Interviewer: The target is a protein from Hyphomicrobiales with a tyrosine-specific phosphatase domain, and the binder is a nanobody, numbered sequentially along its chain.

Target sequence: MATQFNFPRPSMSLVVDDLPPFGVKLYVGDANAASDREMLESNDIAIVVNCAVNLDIDYAAGVGASEIASPHGPVRNYKLGLIDDAGNPDTMLLAGYYLLDGALHQQLPDRYTYPHRRRGNVLLHCRGGRSRSVILAALYIHIQLPDRFPTLDSAIGHLRVTRELHPDEWMETPKPMLIEAARYAAAWIQRIESDKHPAPQAVSSSR

Starting nanobody: QVQLQESGGGLVQAGGSLRLSCAASGNTSSIQFMGWYRQAPGKEREFVAAIFSTGKIFYADSVKGRFTISRDNAKNTVYLQMNSLKPEDTAVYYCASDDLSYWGQGTQVTVSS

Predicted starting complex, target first:
């Protein structure tokens, strides 16, 4: 059973502290971190990506005095909604990569119907912060920071370390089918980005 | 590429002690964890102990309280101090690194009664 391991871990972990291109921090956490308004505020979280299909958190329900003046919650909230098991279409992590990248890059209009525009830091979360959010983070940092994380496996290793995942739970953190989905996504992302930025013509070697 | 070299194995009486070493070389600046696994004849390789780059330490339940893992960052070397050894600890002990992508050749530990 995927949840039978009960190892202690932090509710939220700093994954990278200088995420390109804007130098924001990337965090991964569990449902407790994502529900903790003080933790989100003290870490300047402005973007939340909920990676769990089976978890909803209502930030617009309001907390604190500033909620009276705003039609939006304190964070931009995006939902990827993964299953922590088989059953996700093969392209969901590919979509998740570009959802996160879009959230980092989009520039919101200066109108009262749009939420605040501060850049802020990013939290990726699921229920346990050990599988779905971990694999999305690993995929993202592998692609965006290839000098530090030249393989998806090296990025997963970094997430296991920063989330303090016990080696005995690694067969479930992240789940193997999610890792395979991320490999598929990484291959497609590399093709998509290559097509946007074709290499100059030169003497080539076979792949 | 990271290369891992174990040392310190041998024959010891039950109740005795051994200290294993694992020296890492090559591209060591990217090492995220180092750990020990062991494999007894006819059994699957099993986790023993690990130390993460953050300093977080984990032990298998079967060795907790008897084994101690430590690290010398200046030498890129991890140690496994094995006390109160039992015949059940007899195995080849392997050093592993970075998401189990790198393995040493193994060092034999034999505990006789």
């Amino acid at each position: 059973m995927a949840t039978q391991f009960n190892f202690p871990r932090p509710s939220m972990s700093l994954v990278v502290d200088d995420l390109p291109p804007f130098g924001v921090k990337l965090y991964v956490g569990d449902a407790n971190a994502a529900s903790d308004r003080e933790m989100l505020e003290s870490n300047d979280i402005a973007i939340v990506v909920n990676c769990a299909v089976n978890l909803d958190i209502d930030y617009a329900a309001g907390v604190g005095a500033s909620e009276i003046a705003s039609p939006h919650g304190p964070v931009r909230n995006y939902k990827l909604g993964l299953i922590d098991d088989a059953g996700n279409p093969d392209t969901m992590l590919l979509a998740g990569y570009y959802l996160l990248d879009g959230a980092l890059h989009q520039q919101l209009p200066d109108r009262y119907t749009y939420p605040h525009r501060r850049r802020g830091n990013v939290l990726l979360h699921c229920r346990g912060g050990r599988s779905r959010s971990v694999i999305l983070a690993a995929l993202y940092i592998h692609i965006q920071l290839p000098d530090r994380f030249p393989t998806l496996d090296s990025a997963i290793g970094h997430l296991r370390v920063t989330r303090e995942l016990h080696p005995d739970e690694w067969m479930e953190t992240p789940k193997p089918m999610l890792i395979e989905a991320a490999r598929y996504a990484a291959a497609w992302i590399q093709r998509i980005e290559s097509d946007k930025h074709p290499a100059p013509q030169a003497v080539s070697s076979s792949r | 590429q990271v290369q891992l070299q174990e040392s310190g194995g041998g024959l010891v009486q039950a109740g005795g002690s051994l200290r294993l070493s694992c020296a890492a070389s090559g591209n060591t600046s990217s090492i995220q964890f180092m750990g020990w696994y062991r494999q007894a004849p006819g059994k699957e390789r099993e986790f023993v102990a690990a130390i993460f780059s953050t300093g977080k330490i984990f032990y298998a339940d079967s060795v907790k309280g008897r084994f101690t893992i430590s690290r010398d960052n200046a030498k890129n070397t991890v140690y496994l101090q094995m006390n109160s050894l039992k015949p059940e600890d007899t195995a080849v002990y392997y050093c592993a690194s970075d998401d189990l992508s790198y393995w040493g050749q193994g060092t034999q530990v034999t505990v006789s009664s």

Where is the site?

Designer: It covers the target's helices and loops from Pro150 to Met171. Every structure and binding effect here is computed rather than measured, however believable it seems.

Interviewer: The first candidate is F52V/F58W, in the binder's CDR2. Phe52 rests on the target's Val161, Glu164, Pro167 and Trp170, and Phe58 on Glu164, His166 and Pro167.

Designer: The pair is predicted to weaken binding greatly, and no reliable pose emerges. Shrinking one side chain while enlarging the other may spoil their fit around Pro167.

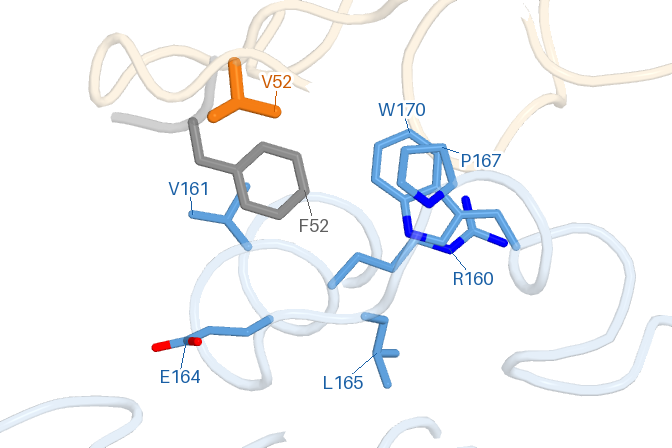
F52V near the target's Val161, Pro167 and Trp170, with the old side chain gray, the new orange and target residues blue. Throughout, dashed lines are the polar contacts of just the one model drawn; the text counts only contacts that most of the models share.

Interviewer: What about Q32S/F58Q? Phe58 changes again, along with CDR1's Gln32, which lies against the target's His158 and hydrogen-bonds to the Ser154 and His158 backbone.

Designer: That is predicted to destabilize the complex severely, leaving the placement uncertain. Lost reach or the missing ring could be responsible.

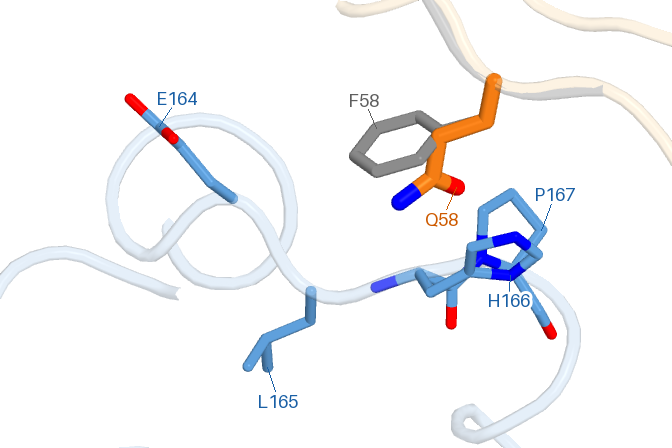
F58Q overlaid on the earlier pose, near His166 and Pro167.

Interviewer: In CDR3, Asp99 forms a salt bridge with the target's Arg160 but sits near the like-charged Asp153. How does D99W fare?

Designer: Binding is predicted to weaken sharply, with no convincing pose. Tryptophan removes the repulsion, but also the bridge, and may be too bulky.

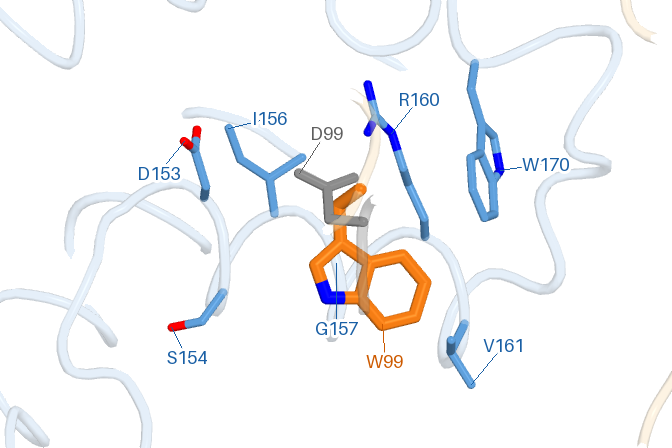
D99W near Asp153 and Arg160.

Interviewer: And L100V? The binder's Leu100 leans on the target's Trp170.

Designer: It is predicted to destabilize the complex greatly, and the pose becomes doubtful. The shorter valine perhaps cannot reach the indole.

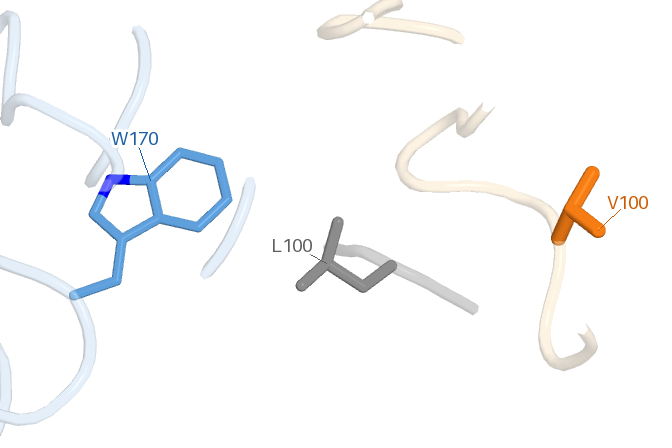
L100V overlaid on the earlier pose, beside Trp170.

Interviewer: F58L/Y59F/D99G alters Phe58 on the target's Pro167, Asp99 at Arg160, and Tyr59, which only grazes His166.

Designer: Together they are predicted to weaken binding markedly. With no dependable pose, I cannot apportion the loss.

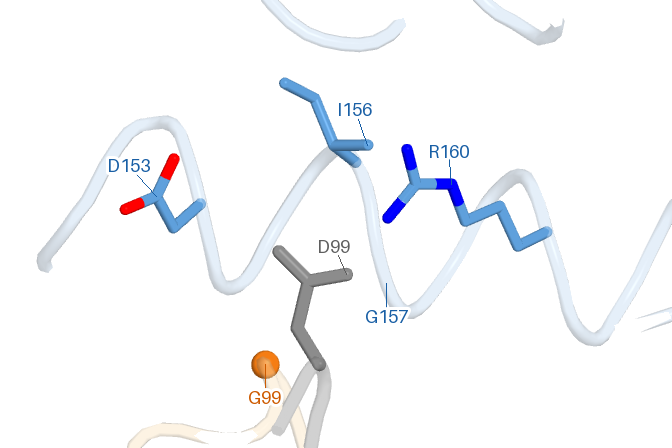
D99G overlaid on the earlier pose, near Asp153 and Arg160.

Interviewer: T54S removes a methyl from CDR2's Thr54, which just brushes the target's Val161.

Designer: It is predicted to destabilize the complex heavily, and no clear pose remains. So faint a contact does not explain that.

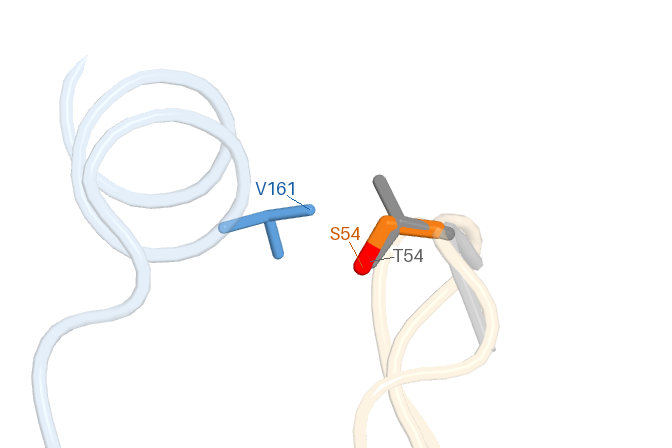
T54S overlaid on the earlier pose, beside Val161.

Interviewer: F58N/D99S puts small polar residues where the binder meets the target's Pro167 and Arg160.

Designer: Binding is predicted to weaken greatly, without a trustworthy pose. Giving up both ring packing and a salt bridge is a plausible cause.

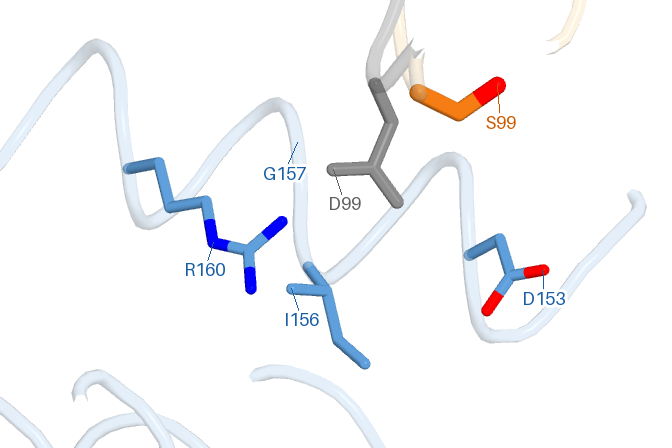
D99S overlaid on the earlier pose, near Asp153 and Arg160.

Interviewer: What of F52L/T54G/L100I? Phe52 and Leu100 share the target's Trp170, and Thr54 skims Val161.

Designer: The trio is predicted to destabilize the complex badly. Its placement is unresolved, so no single substitution can be blamed, and the starting design remains the running best.

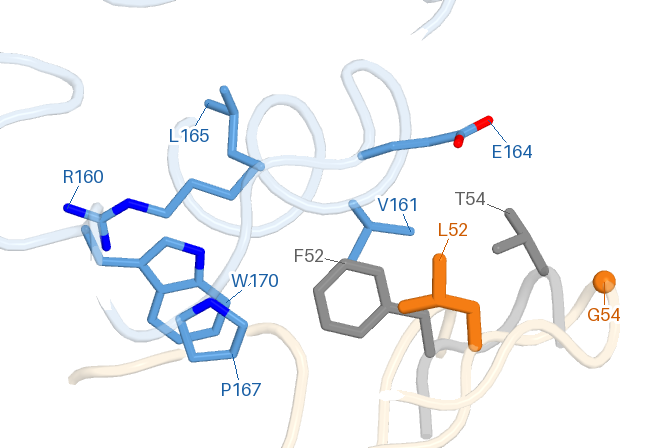
F52L/T54G near Val161, Pro167 and Trp170.

Interviewer: Q32E/F52Y adds a charge where Gln32 meets the target's His158, and a hydroxyl to the ring lying between Val161 and Trp170.

Designer: This is predicted to strengthen binding and becomes the running best. Glu32 hydrogen-bonds to His158 and packs against it and Val161. Tyr52 keeps the ring's contacts and hydrogen-bonds to the target's Leu165 backbone, which the binder's Phe58 now touches too. These gains apparently outweigh a lost salt bridge from the binder's Lys56 to Glu164, though either substitution could be responsible.

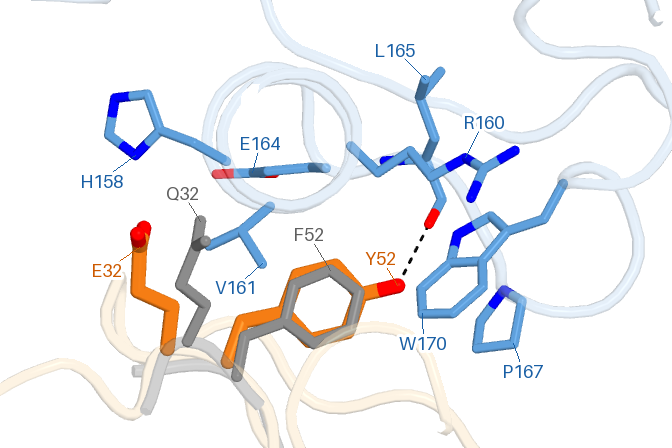
Q32E/F52Y near His158, Val161, Leu165 and Trp170.

Interviewer: On that design, Asp99 only skims the target's Asp153, Ser154 and Gly157. What does D99Q do?

Designer: It is predicted to stabilize the complex, so it carries forward. Gln99 packs on Gly157 and Trp170 and hydrogen-bonds to Arg160. A longer, neutral side chain probably reaches the arginine without bringing negative charge near Asp153.

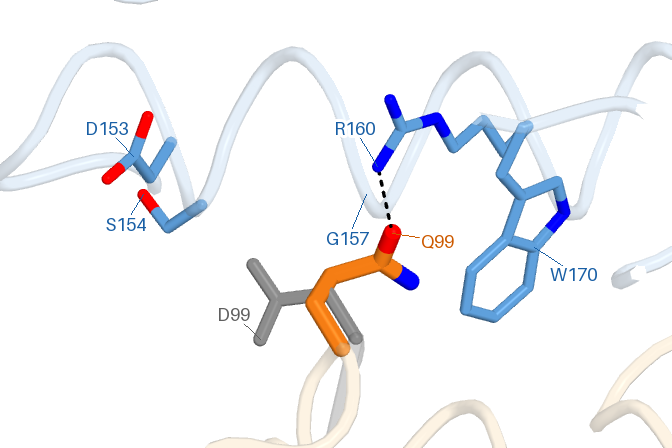
D99Q near Asp153, Gly157, Arg160 and Trp170.

Interviewer: Next is F58Y/S101A. Phe58 spans the target's Glu164 through Pro167, while CDR3's Ser101 has no lasting contact.

Designer: They are predicted to weaken binding substantially. Tyr58 keeps His166 and Pro167 and hydrogen-bonds to the Glu164 backbone, Ala101 stays free, and Lys56 regains its bridge. But Glu32 loses packing on Val161, and Tyr52 on Glu164 and Leu165, so the neighbours may be unsettled.

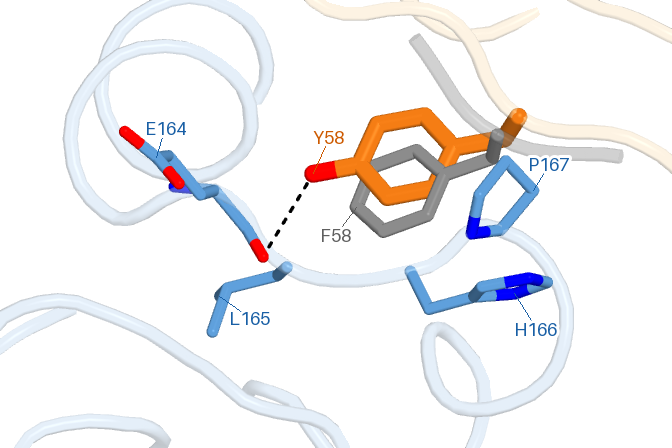
F58Y beside Glu164, His166 and Pro167.

Interviewer: T54S/F58Y/S101A takes that pair and also trims Thr54, which now rests on the target's Val161.

Designer: The combination is predicted to destabilize the complex greatly. The binder shifts, with Ser54 hydrogen-bonding to the target's Asp85, Tyr58 to Glu180 and the Met177 backbone, and Ala101 grazing Thr3 and Gln4. Glu32 leaves His158 and Val161, and the new contacts seem a poor trade.

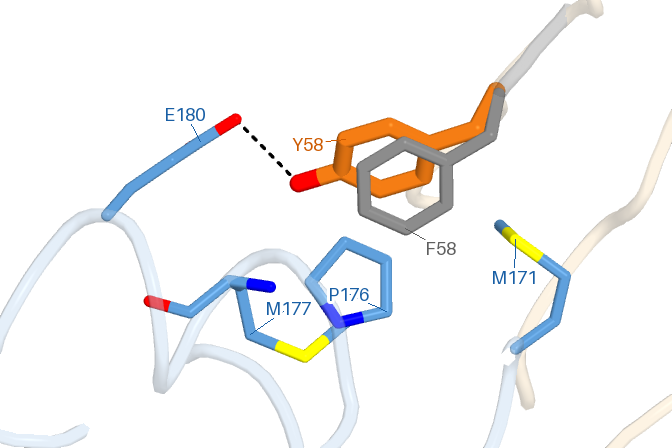
F58Y near Pro176, Met177 and Glu180, with the old binder overlaid on the new pose.

Interviewer: How about F33L/T54F/Q99D? CDR1's Phe33 touches the target's Trp170, Thr54 touches Val161, and Gln99 bonds to Arg160.

Designer: Binding is predicted to weaken steeply, with no credible pose. Undoing the favorable glutamine probably contributes, though the other substitutions may matter too.

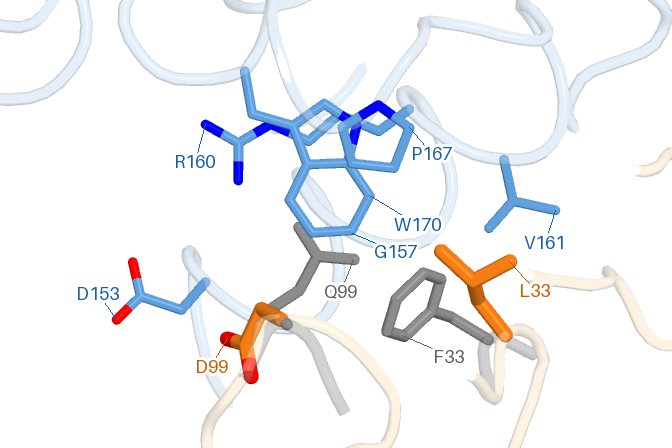
F33L/Q99D overlaid on the earlier pose, near Asp153, Arg160 and Trp170.

Interviewer: F33A/Y52L/F58Y changes three rings: Phe33 on the target's Trp170, Tyr52 hydrogen-bonded to Trp170 and the Leu165 backbone, and Phe58 along Glu164 to Pro167.

Designer: This is predicted to strengthen binding, giving a new running best. The pose shifts: Ala33 still touches Trp170, Leu52 keeps only Val161, and Tyr58 holds His166 and Pro167. Thr54, Lys56 and Gln99 lose some packing, but the framework's Tyr37 hydrogen-bonds to the Pro167 backbone and joins Arg45 against the target's Met171. Smaller side chains may let the framework approach. Leu52 and Tyr58 both appeared in weaker candidates, so context seems to matter.

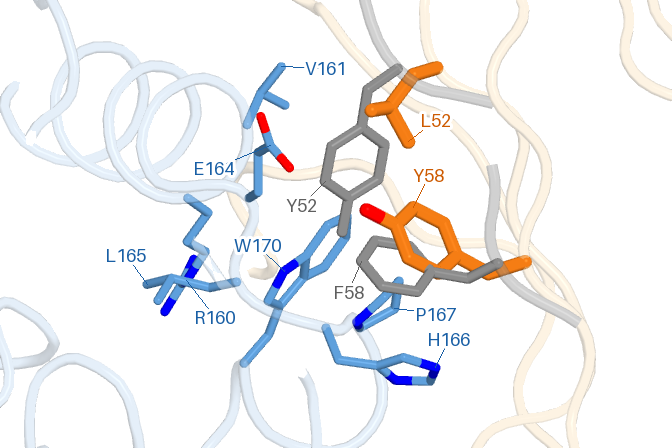
Y52L/F58Y near Val161, His166, Pro167 and Trp170.

Interviewer: The binder's Ser101 now packs on and hydrogen-bonds to the target's Asp153. What happens with S101A alone?

Designer: Binding is predicted to stay about the same, and serine is kept. Ala101 retains the packing, which suggests the hydrogen bond adds little.

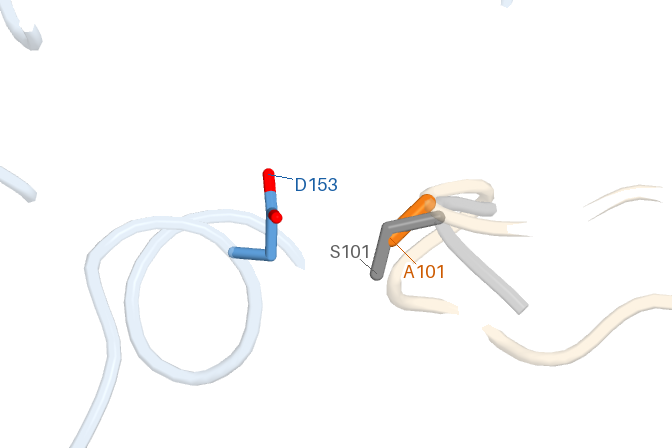
S101A beside Asp153.

Interviewer: And E32M/L100E? Glu32 bonds to the target's His158 and touches Val161, while Leu100 now nestles against Arg160, Trp170 and Met171.

Designer: They are predicted to destabilize the complex severely, with no settled pose. Losing the hydrogen bond or putting charge against largely nonpolar surface could each explain it.

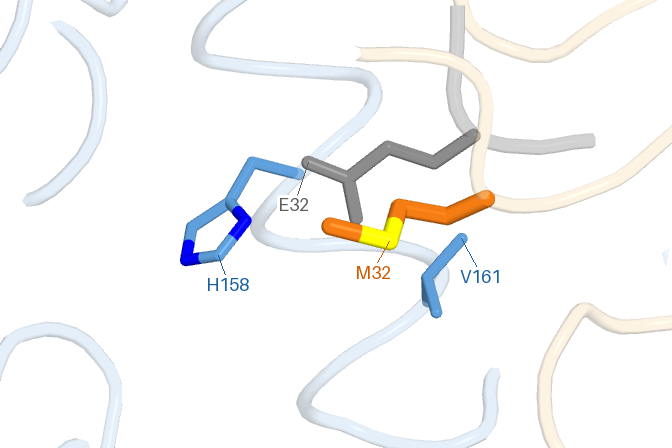
E32M near His158 and Val161.

Interviewer: S101H swaps the serine bonded to the target's Asp153 for a ring.

Designer: The complex is predicted to be about equally stable, so the running best stands. His101 packs on Asp153 without the hydrogen bond, again suggesting that bond is dispensable.

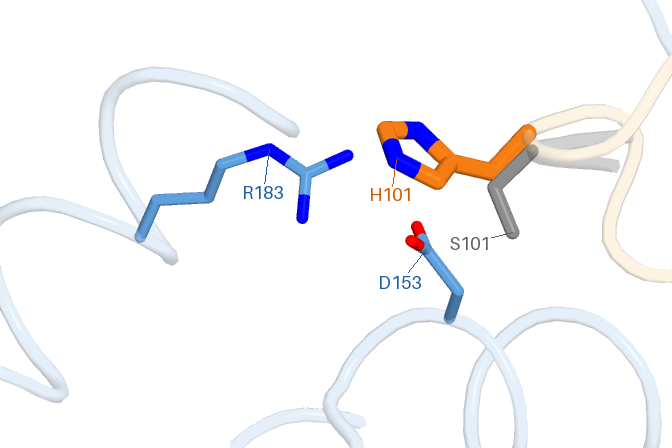
S101H near Asp153 and Arg183.

Interviewer: What about Q99M/S101Y? Gln99 now lies on the target's Asp153 and Ser154, and Ser101 bonds to Asp153.

Designer: The pair is predicted to weaken binding greatly, leaving the pose in doubt. Two larger, less polar side chains may sit badly by that acid.

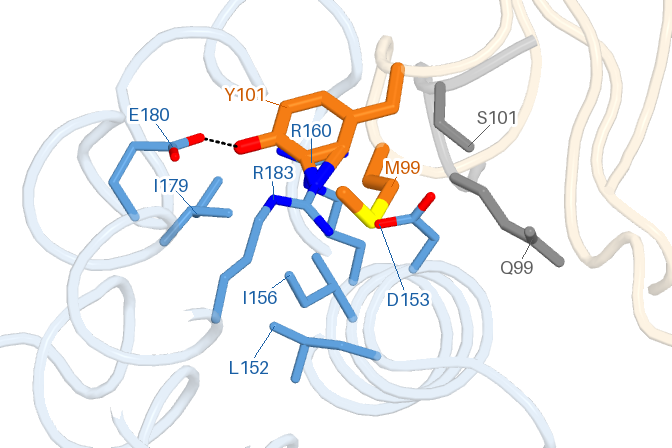
Q99M/S101Y near Asp153, Arg160 and Arg183.

Interviewer: Which design is best overall?

Designer: It carries Q32E/F33A/F52L/F58Y/D99Q, has a confidently modelled interface, and is predicted to bind far more strongly than the start.

Final sequence: QVQLQESGGGLVQAGGSLRLSCAASGNTSSIEAMGWYRQAPGKEREFVAAILSTGKIYYADSVKGRFTISRDNAKNTVYLQMNSLKPEDTAVYYCASDQLSYWGQGTQVTVSS

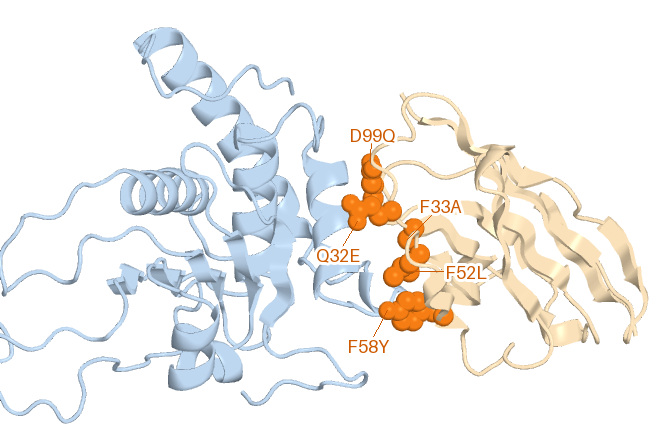
The final complex, target pale blue and binder pale orange, with side chains differing from the start as orange spheres.

Interviewer: What does this target want from a binder?

Designer: The predictions favor covering its Val161, Pro167, Trp170 and Met171. On the binder, that means leucine at 100, an aromatic at 58, and small Ala33 combined with Leu52, with the framework's Tyr37, Arg45, Phe47 and Trp103 completing the surface. Asp98 also packs on the target's Gly157, Val161 and Trp170.

At the polar edges, they favor the binder's Glu32 by His158, Lys56 by Glu164 and neutral Gln99 by Asp153, while position 101 accepts serine, alanine or histidine. They argue against tryptophan or aspartate at 99, valine at 100 and serine at 54. Charge at 100 and losing the ring at 58 also look unfavorable, though both appear only alongside other substitutions.